A binder to this site on a bacterial cyclophilin-like domain-containing protein faced a mixed chemical problem. It had to cover aromatic side chains, find partners for exposed backbone groups, and accommodate both acidic and basic residues.

Target sequence: MKDIILHIGDRKIPAVLNDTVAAKDFETRLPFHTAGYDSGIDYCCTAKEGKSDPNERQAGWKNGDINLAGGWFALLYAGEEGSKAYEDLMIIGRLEDVNDLKGLPKAIEITVTAAD

Starting antibody Fv: VH: QVQLVESGGGVVRPGRSLRLSCAASGFTFSSHFMNWVRQAPGKGLEWVAYITLEGLLKYYRDSVKGRFTISRDDSKNTLYLQMNSLRTEDTAVYYCARFRNKFSKNPDDDDDKDVWGLGTTVTVSS VL: DIVMTQSPLSLSVTPGEPASISCRSSQSLLYMKYLNLLDWYLQKPGHSPQLLIYLASNRYSGVPDRFSGSGSGTEYTLKISRVEAEDVGVYYCMQGYTNEPTFGQGTKLEIK

This is the structural model for those sequences.
Amino acid sequence: MKDIILHIGDRKIPAVLNDTVAAKDFETRLPFHTAGYDSGIDYCCTAKEGKSDPNERQAGWKNGDINLAGGWFALLYAGEEGSKAYEDLMIIGRLEDVNDLKGLPKAIEITVTAAD
Amino acid sequence: QVQLVESGGGVVRPGRSLRLSCAASGFTFSSHFMNWVRQAPGKGLEWVAYITLEGLLKYYRDSVKGRFTISRDDSKNTLYLQMNSLRTEDTAVYYCARFRNKFSKNPDDDDDKDVWGLGTTVTVSS
Amino acid sequence: DIVMTQSPLSLSVTPGEPASISCRSSQSLLYMKYLNLLDWYLQKPGHSPQLLIYLASNRYSGVPDRFSGSGSGTEYTLKISRVEAEDVGVYYCMQGYTNEPTFGQGTKLEIK
């Protein structure tokens, strides 16, 4: 597991990467830069997928999960109760506190760094 | 109210440079991603480049990568396109555009709606 | 890149008759099973493009109800139930799924 920081504006939002193949591959891409929009269930930002293990894909999420799949780096903050309908997620980590996303604007830029 | 105005187009020979400007008004420019879209004579729309907030990320279509540079000056509410090593196939009307928030269900909101300029013409000919 | 393919590239329509334009994407534009990130634009002669349909099926404000959009995934359709003279121009689909948006080739609509 690897501690990371999401830099969004002047906020520093702590998160943790899990031990999936995709998460370990993503760690090699830090610092990682992306941008995107609030969709109503996540901040949906663009990203290439990278290396992954198909056996680690899952259906559904918990709010706070970070998904890296389908060309998206997504900070999932809502919708977990119906999320089992979504079957090709690659959860690579989680926010320590999903409430750290509150008050962010509709459009955001993110820089992801390792926590020192 | 929300408005984009392009300038800087002209007639140049291949290999030369031009710099396009787009003046924005009526919205908080620094809160929006900005785009350039072009249209060659008699042809369709072709996305060229876009820039994110504070210019953290810049994206280009492959055919202009390395020759064109998108930039922004938020203190002047101005978007730029620096076009170097111009080719005849770069001949087009160039539009400055703020695309709507792709997830928004209220595209009439002045902060979420599509805004296009009227375009500025670039002609590259020998 | 996501390739957007429109059909037909040209239509000549008698006023009052329907028109239909299709748009196919090289990959799905369906975000999280609920949003199709596909918009339709109309560019009238001498004008900038204007938004017509957003998220595949929603009419933009001021767009007449004779315009409708449908489709999901890789296949999308714009229909005009009764074409009027003001509808002339070039219709484009645009994918918003990636950070490098792409347009279809355009469909020119003319009145017979």
């Amino acid at each position: 597991m690897k501690d990371i920081i999401l830099h969004i504006g002047d906020r520093k939002i702590p998160a943790v990467l899990n031990d999936t193949v995709a998460a370990k591959d993503f760690e090699t891409r830090l610092p990682f830069h992306t941008a995107g929009y609030d969709s109503g269930i996540d901040y949906c930002c663009t990203a290439k997928e990278g290396k992954s293990d198909p056996n680690e894909r899952q259906a559904g999420w918990k709010n706070g999960d970070i998904n890296l799949a389908g060309g998206w780096f997504a900070l999932l903050y809502a919708g977990e109760e119906g999320s089992k309908a979504y079957e090709d997620l690659m959860i690579i980590g989680r926010l320590e506190d999903v409430n750290d996303l509150k008050g962010l604007p509709k459009a955001i830029e993110i820089t992801v760094t390792a926590a020192d | 109210q929300v408005q984009l105005v392009e300038s800087g187009g002209g007639v140049v020979r291949p290999g030369r440079s031009l710099r396009l400007s787009c003046a924005a008004s009526g919205f908080t420019f620094s809160s929006h991603f900005m785009n350039w879209v072009r249209q060659a004579p008699g042809k369709g729309l072709e996305w060229v480049a876009y820039i994110t907030l504070e210019g953290l990320l810049k994206y280009y279509r492959d055919s202009v990568k390395g020759r064109f540079t998108i930039s922004r000056d938020d203190s002047k509410n101005t978007l730029y396109l620096q076009m170097n090593s111009l080719r005849t196939e770069d001949t087009a009307v160039y539009y400055c555009a703020r695309f709507r928030n792709k997830f928004s269900k209220n595209p009439d909101d002045d902060d979420d709606k599509d805004v296009w300029g009227l375009g500025t013409t670039v002609t590259v000919s020998s | 890149d996501i390739v957007m393919t429109q059909s037909p590239l040209s239509l000549s329509v008698t006023p009052g008759e329907p028109a239909s334009i299709s748009c196919r994407s090289s990959q799905s534009l369906l975000y999280m099973k609920y949003l199709n990130l596909l918009d339709w634009y109309l560019q009238k002669p001498g004008h900038s493009p204007q938004l017509l349909i957003y998220l595949a099926s929603n009419r933009y404000s001021g767009v007449p109800d004779r315009f409708s959009g449908s489709g999901s995934g890789t296949e999308y359709t714009l229909k005009i139930s009764r074409v009027e003279a003001e509808d002339v121009g070039v219709y484009y689909c645009m994918q918003g799924y990636t950070n490098e948006p792409t347009f279809g080739q355009g469909t020119k609509l003319e009145i017979k």

All structures and binding outcomes here were predicted by computer, not measured. Numbering is sequential along each chain; binder residues are marked VH or VL, and unmarked residues belong to the target.

Initially, CDR-H2 lay against target E109, VH F33 and CDR-H3 surrounded target Y37, and the VL loops reached target W72 and Y86. Each trial modified the best design so far, called the working design.

## Trial 1: Two phenylalanines

Grafting VH F33S + VH F103I onto the starting design greatly loosened its predicted grip. VH F33 had covered target A35, G36, Y37 and A107, while VH F103 had rested on Y37, S39 and C44. The variant could not be placed reliably. Removing two rings around Y37 probably cost packing, but their contributions could not be separated.

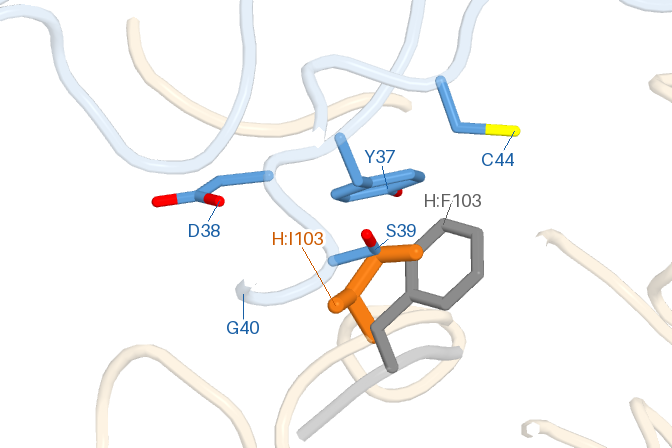
VH F103I, overlaid on the earlier pose near target Y37, S39 and C44, with the old side chain gray, the new orange and the target blue. Here and below, any dashes link polar atoms that lie close in one sampled model; the discussion ignores those that don't recur across predictions.

## Trial 2: The CDR-H2 tip

The pair VH L53H + VH E54R roughly matched the working design in predicted binding. Histidine kept leucine's contacts with target I108 and E109. Arginine removed a like-charge pairing with E109 and made a backbone hydrogen bond to it, as did VH G55. No salt bridge appeared, and the apparently better chemistry was not carried forward.

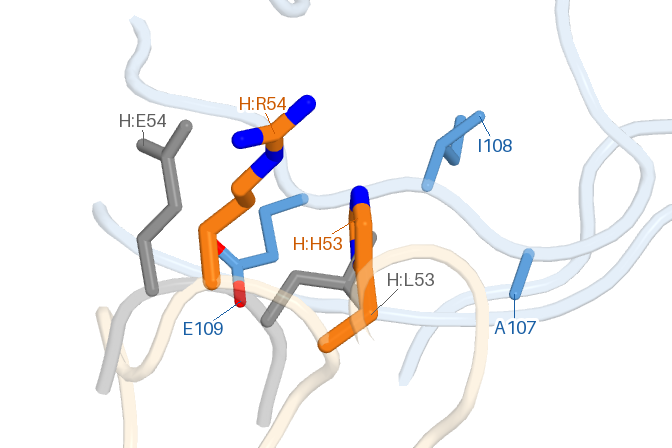
VH L53H + VH E54R beside target A107, I108 and E109.

## Trial 3: Flanking the tip

VH T52S + VH L56R was expected to raise affinity greatly, and the variant became the working design. Serine kept threonine's hydrogen bond to target E109 while shedding its packing on A35 and E109. Arginine retained leucine's backbone bond to E109 but leaned on target H33, and VH E54 gained a backbone bond to E109. The loop may have settled better against the strand, though neither mutation was tested alone.

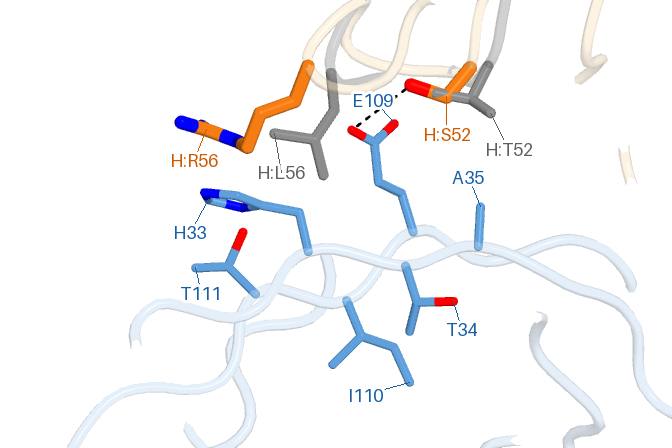
VH T52S + VH L56R near target H33, A35 and E109.

## Trial 4: Isoleucine and proline

The affinity of the VH F33I + VL N99P variant was estimated to be far below the working design's. Isoleucine replaced the flat ring over target G36 and Y37, and proline removed the asparagine that hydrogen-bonded to T46. With no dependable pose, either loss remained a plausible cause.

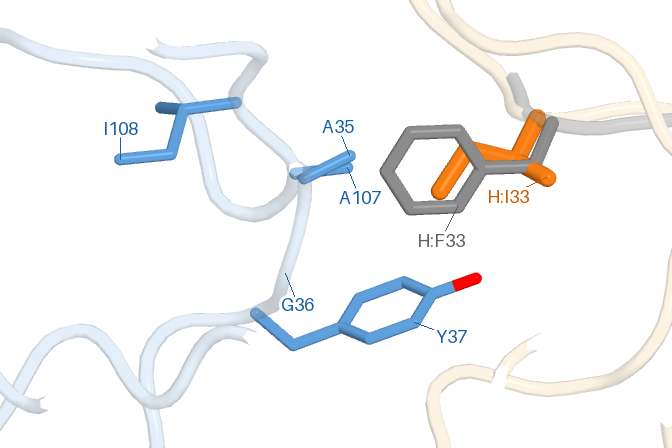
VH F33I near target G36, Y37 and A107.

## Trial 5: Valine and aspartate

With VH S52V + VH N101D, predicted recognition deteriorated sharply. Valine touched target A35 and E109 but lacked serine's hydrogen-bonding hydroxyl, and neighboring VH L53 lost its backbone bond to E109. Aspartate kept asparagine's contact with Y37. The lost bonds suggested trouble in CDR-H2, although the added charge could also have hurt.

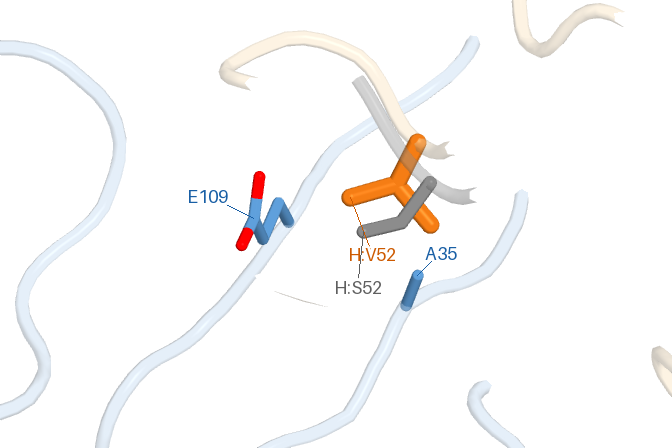
VH S52V beside target A35 and E109.

## Trial 6: Redistributing charge

Given VH E54R + VH N101D, affinity was predicted to fall steeply. Arginine kept the backbone bond to target E109 but lost glutamate's packing there, while aspartate stayed against Y37. Target K106 lost its salt bridge with VH D109 and its packing with VH D112, which may have outweighed any relief of repulsion.

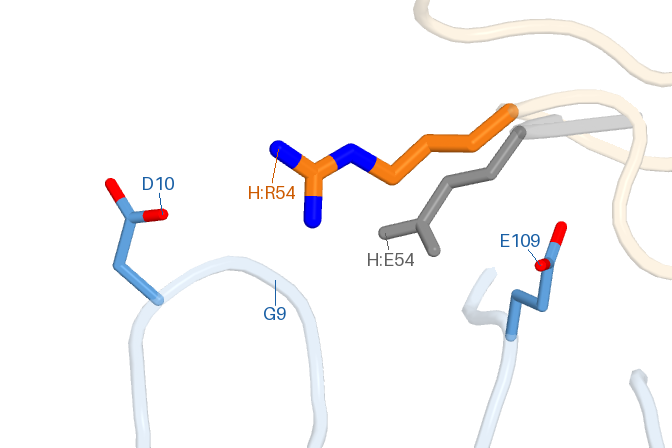
VH E54R near target G9, D10 and E109.

## Trial 7: Two tyrosines and a methionine

Introducing VH Y50L + VL M32K + VL Y97L greatly weakened the modelled grip. Leucine at VL 97 still touched target W72 but lost tyrosine's hydrogen bonds to W72 and the G70 backbone. Lysine exchanged methionine's W61 contact for I41 and added a backbone bond to Y86, perhaps at the price of placing charge in nonpolar surroundings. VH Y50 had only grazed A35, and its replacement made no lasting contact.

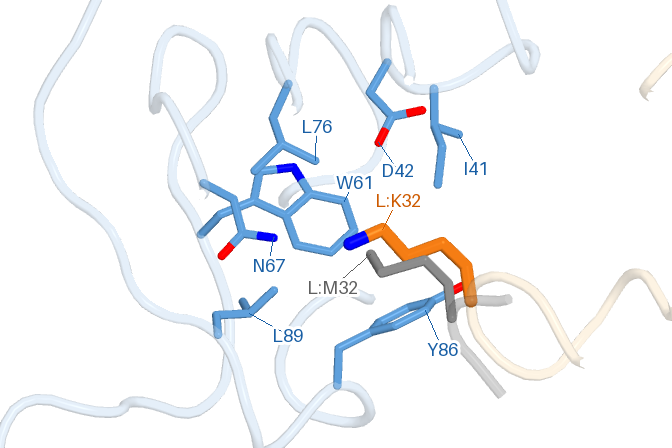
VL M32K among target I41, W61, Y86 and L89.

## Trial 8: Two histidines

The pair VH E54H + VL K33H underperformed the working design in predicted binding. The histidines preserved the contacts with target E109 and Y86, respectively, so local packing explained little. As in trial 6, target K106 lost contacts with VH D109 and VH D112, suggesting an indirect cost.

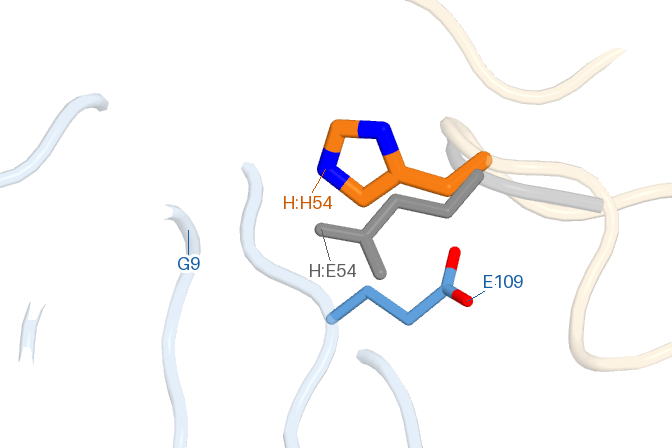
VH E54H beside target G9 and E109.

## Trial 9: One smaller, one larger

VH F33T + VL M32W was expected to lower affinity greatly. Threonine removed the ring beside target Y37, while rigid tryptophan replaced a flexible methionine against W61 and Y86. No trustworthy pose emerged, so a gap at one site and crowding at the other were only possibilities.

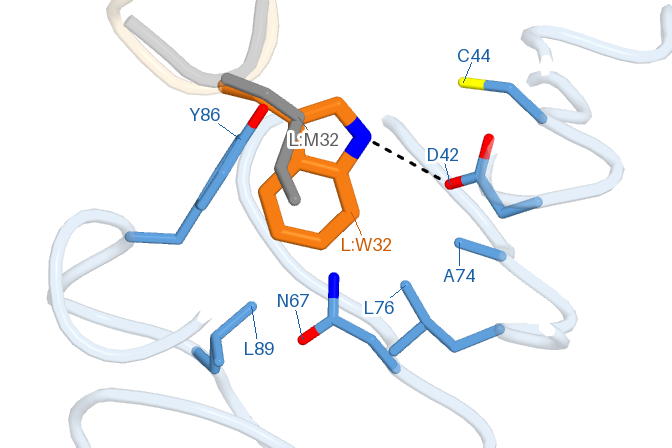
VL M32W near target D42, L76, Y86 and L89.

## Trial 10: Two threonines

Estimated affinity for VH S52T + VH R100T was far below the working design's. Threonine at VH 52 kept the bond to target E109 and pressed on A35 again, while VH F33 lost contact with G36 and VH E54 stopped packing against E109. The extra methyl may have displaced its neighbors. However, VH R100, which had only brushed Y37, might have supported its own loop in a way threonine could not.

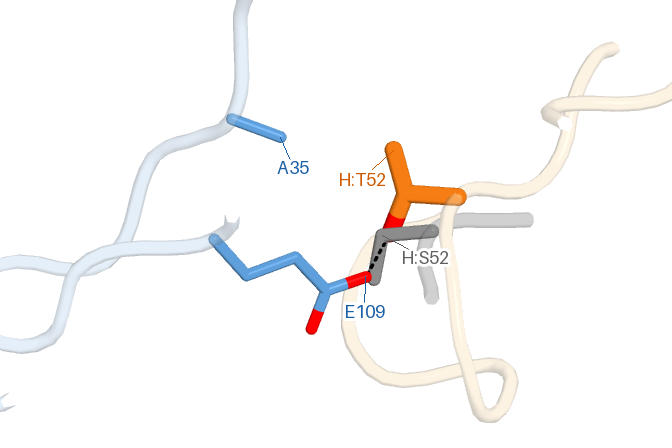
VH S52T beside target A35 and E109.

## Trial 11: Nonpolar replacements

When VH R56F + VL Y34I was made, predicted recognition deteriorated severely. Phenylalanine kept the backbone bond to target E109 but lost arginine's contact with target H33. Isoleucine packed against Y86, which tyrosine had scarcely reached. That gain apparently could not offset the losses, which included CDR-H3 packing at Y37 and K106.

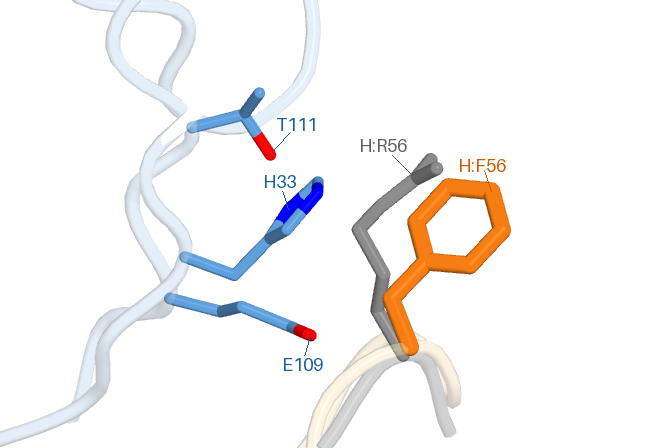
VH R56F near target H33, E109 and T111.

## Trial 12: An aromatic in each chain

With VH F33A + VL Y97R, affinity was predicted to decrease. Alanine reduced phenylalanine's broad footprint to a glancing touch on target Y37. Arginine kept tyrosine's bond to the G70 backbone and its packing on W72, but not the hydrogen bond to W72. The missing phenyl ring was a plausible cause, though it was not isolated.

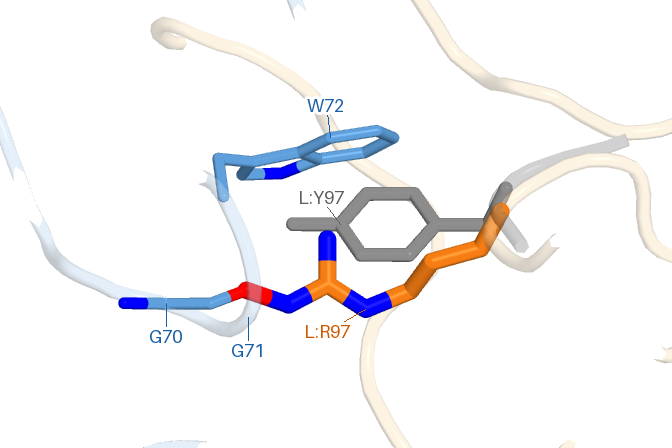
VL Y97R beside target G70, G71 and W72.

## Trial 13: Around target Y37

VH F33H + VH N101M was expected to raise affinity, and both mutations were carried forward. Histidine kept a ring against target Y37 and added a hydrogen bond to the G36 backbone, which a phenyl ring cannot make. Methionine extended asparagine's Y37 contact to K106 and A107, and VH E54 gained a bond to the G9 backbone. Together these seemed to outweigh the lost salt bridge between VH D109 and target K106.

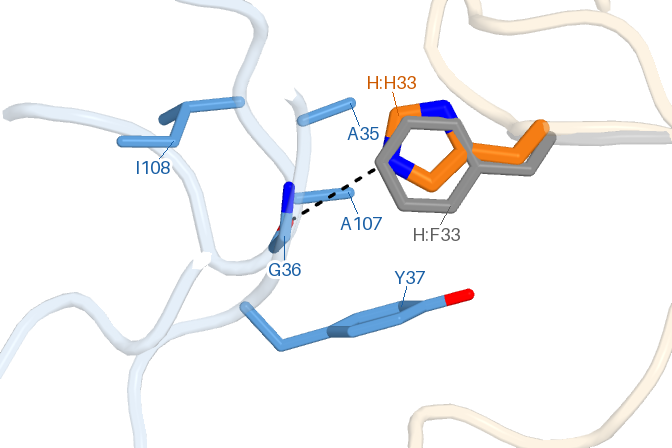
VH F33H near target G36, Y37 and I108.

## Trial 14: Both third loops

The VH M101N + VH K102P + VL Y97R variant had higher estimated affinity than the working design and replaced it. The restored asparagine gave up methionine's reach but now bonded to the target D38 backbone. Proline kept lysine's contact with Y37 and may have stiffened CDR-H3 usefully: VH F103 reached W72, and VH D109 regained its K106 salt bridge. VL R97 behaved as in trial 12, so it was evidently tolerated, though not necessarily responsible for the gain.

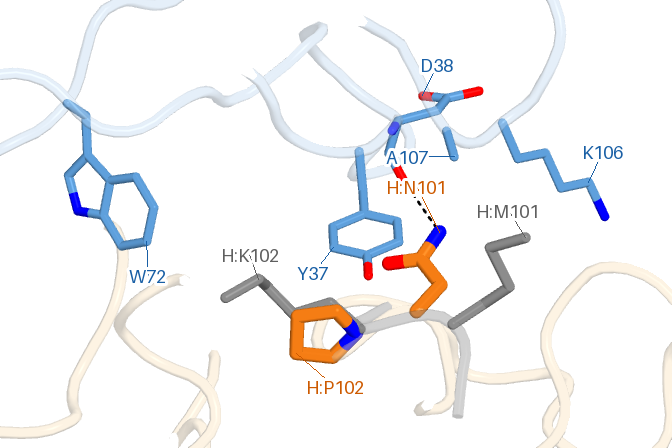
VH M101N + VH K102P near target Y37, D38 and K106.

## Trial 15: Amides and bulk

The set VH S52N + VL R97W + VL N99L fell far short of the working design in predicted binding. Asparagine kept serine's bond to target E109, but VH L53 lost its backbone bond there, and VH H33 lost one to I108. Tryptophan retained W72 packing without arginine's G70 bond, while leucine replaced bonds to A35 and T46 with nonpolar contact. Packing seemed a poor substitute for these polar links.

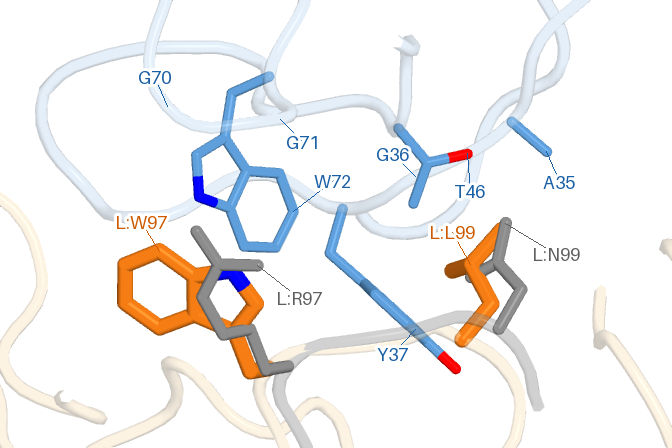
VL R97W + VL N99L near target A35, T46, G70 and W72.

## Trial 16: Across two VH loops

Adding VH E54H + VH L57T + VH R100I greatly loosened the predicted grip. Histidine lost glutamate's bond to the target G9 backbone, threonine only skimmed the target H33 to A35 stretch that leucine had covered, and isoleucine lost arginine's faint touch on Y37. Bonds from VH L53 to E109 and VH N101 to D38 also disappeared, suggesting that both loops had shifted.

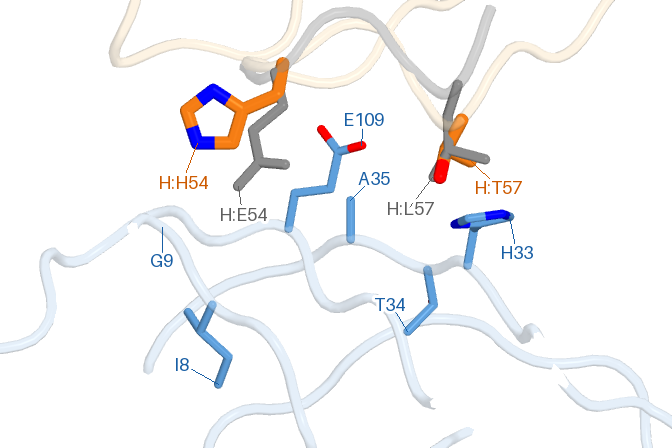
VH E54H + VH L57T near target G9, H33, T34 and E109.

## Trial 17: Leucines and charges

VH L57R + VH D112L was expected to lower affinity greatly. Arginine still lay on target H33 and T34 but no longer on A35. Leucine at VH 112 touched K106 but could not reproduce aspartate's salt bridge. Either loss could have contributed.

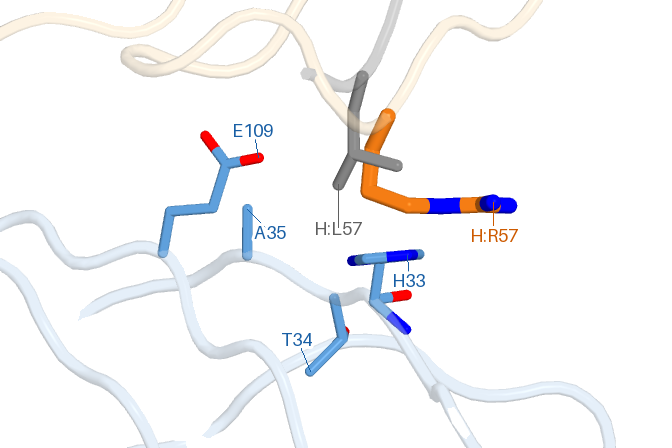
VH L57R beside target H33, T34 and A35.

## What the predictions favored

The best design came from trial 14. It carried VH F33H + VH T52S + VH L56R + VH K102P + VL Y97R and was predicted to bind far better than the start, with a confidently modelled interface.

Final sequence: VH: QVQLVESGGGVVRPGRSLRLSCAASGFTFSSHHMNWVRQAPGKGLEWVAYISLEGRLKYYRDSVKGRFTISRDDSKNTLYLQMNSLRTEDTAVYYCARFRNPFSKNPDDDDDKDVWGLGTTVTVSS VL: DIVMTQSPLSLSVTPGEPASISCRSSQSLLYMKYLNLLDWYLQKPGHSPQLLIYLASNRYSGVPDRFSGSGSGTEYTLKISRVEAEDVGVYYCMQGRTNEPTFGQGTKLEIK

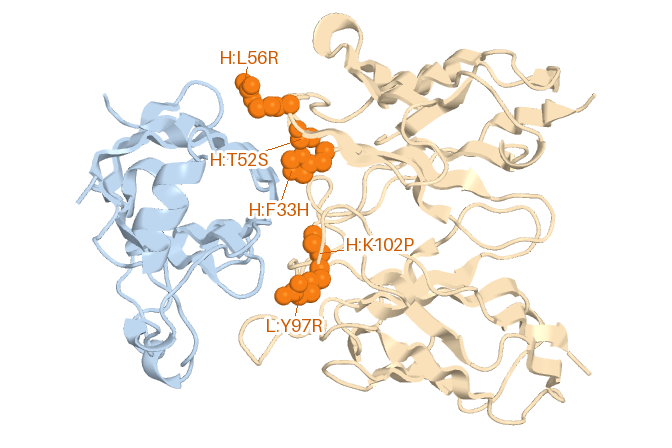
The final complex, with the target pale blue, the binder pale orange and side chains that differ from the start as orange spheres.

Because mutations always came in groups, preferences at single positions remained inferences. Around target E109, the predictions favored a small hydroxyl side chain at VH 52 and backbone hydrogen bonds from CDR-H2, with VH R56 and VH L57 covering the strand bearing target H33. VH E54 looked electrostatically awkward, yet no variant replacing it came out ahead.

Around target Y37, they favored a hydrogen-bonding ring at VH 33 and asparagine, proline and phenylalanine at VH 101 to 103, with acids at VH 109 and VH 112 pairing with target K106. VL 97 suited a side chain able both to lie on W72 and to bond to G70, supported by a flexible nonpolar residue at VL 32 and an amide at VL 99.

The predictions disfavored combinations that removed the ring at VH 33, enlarged VH 52, replaced VH L57, or traded hydrogen bonds and salt bridges for nonpolar contact alone.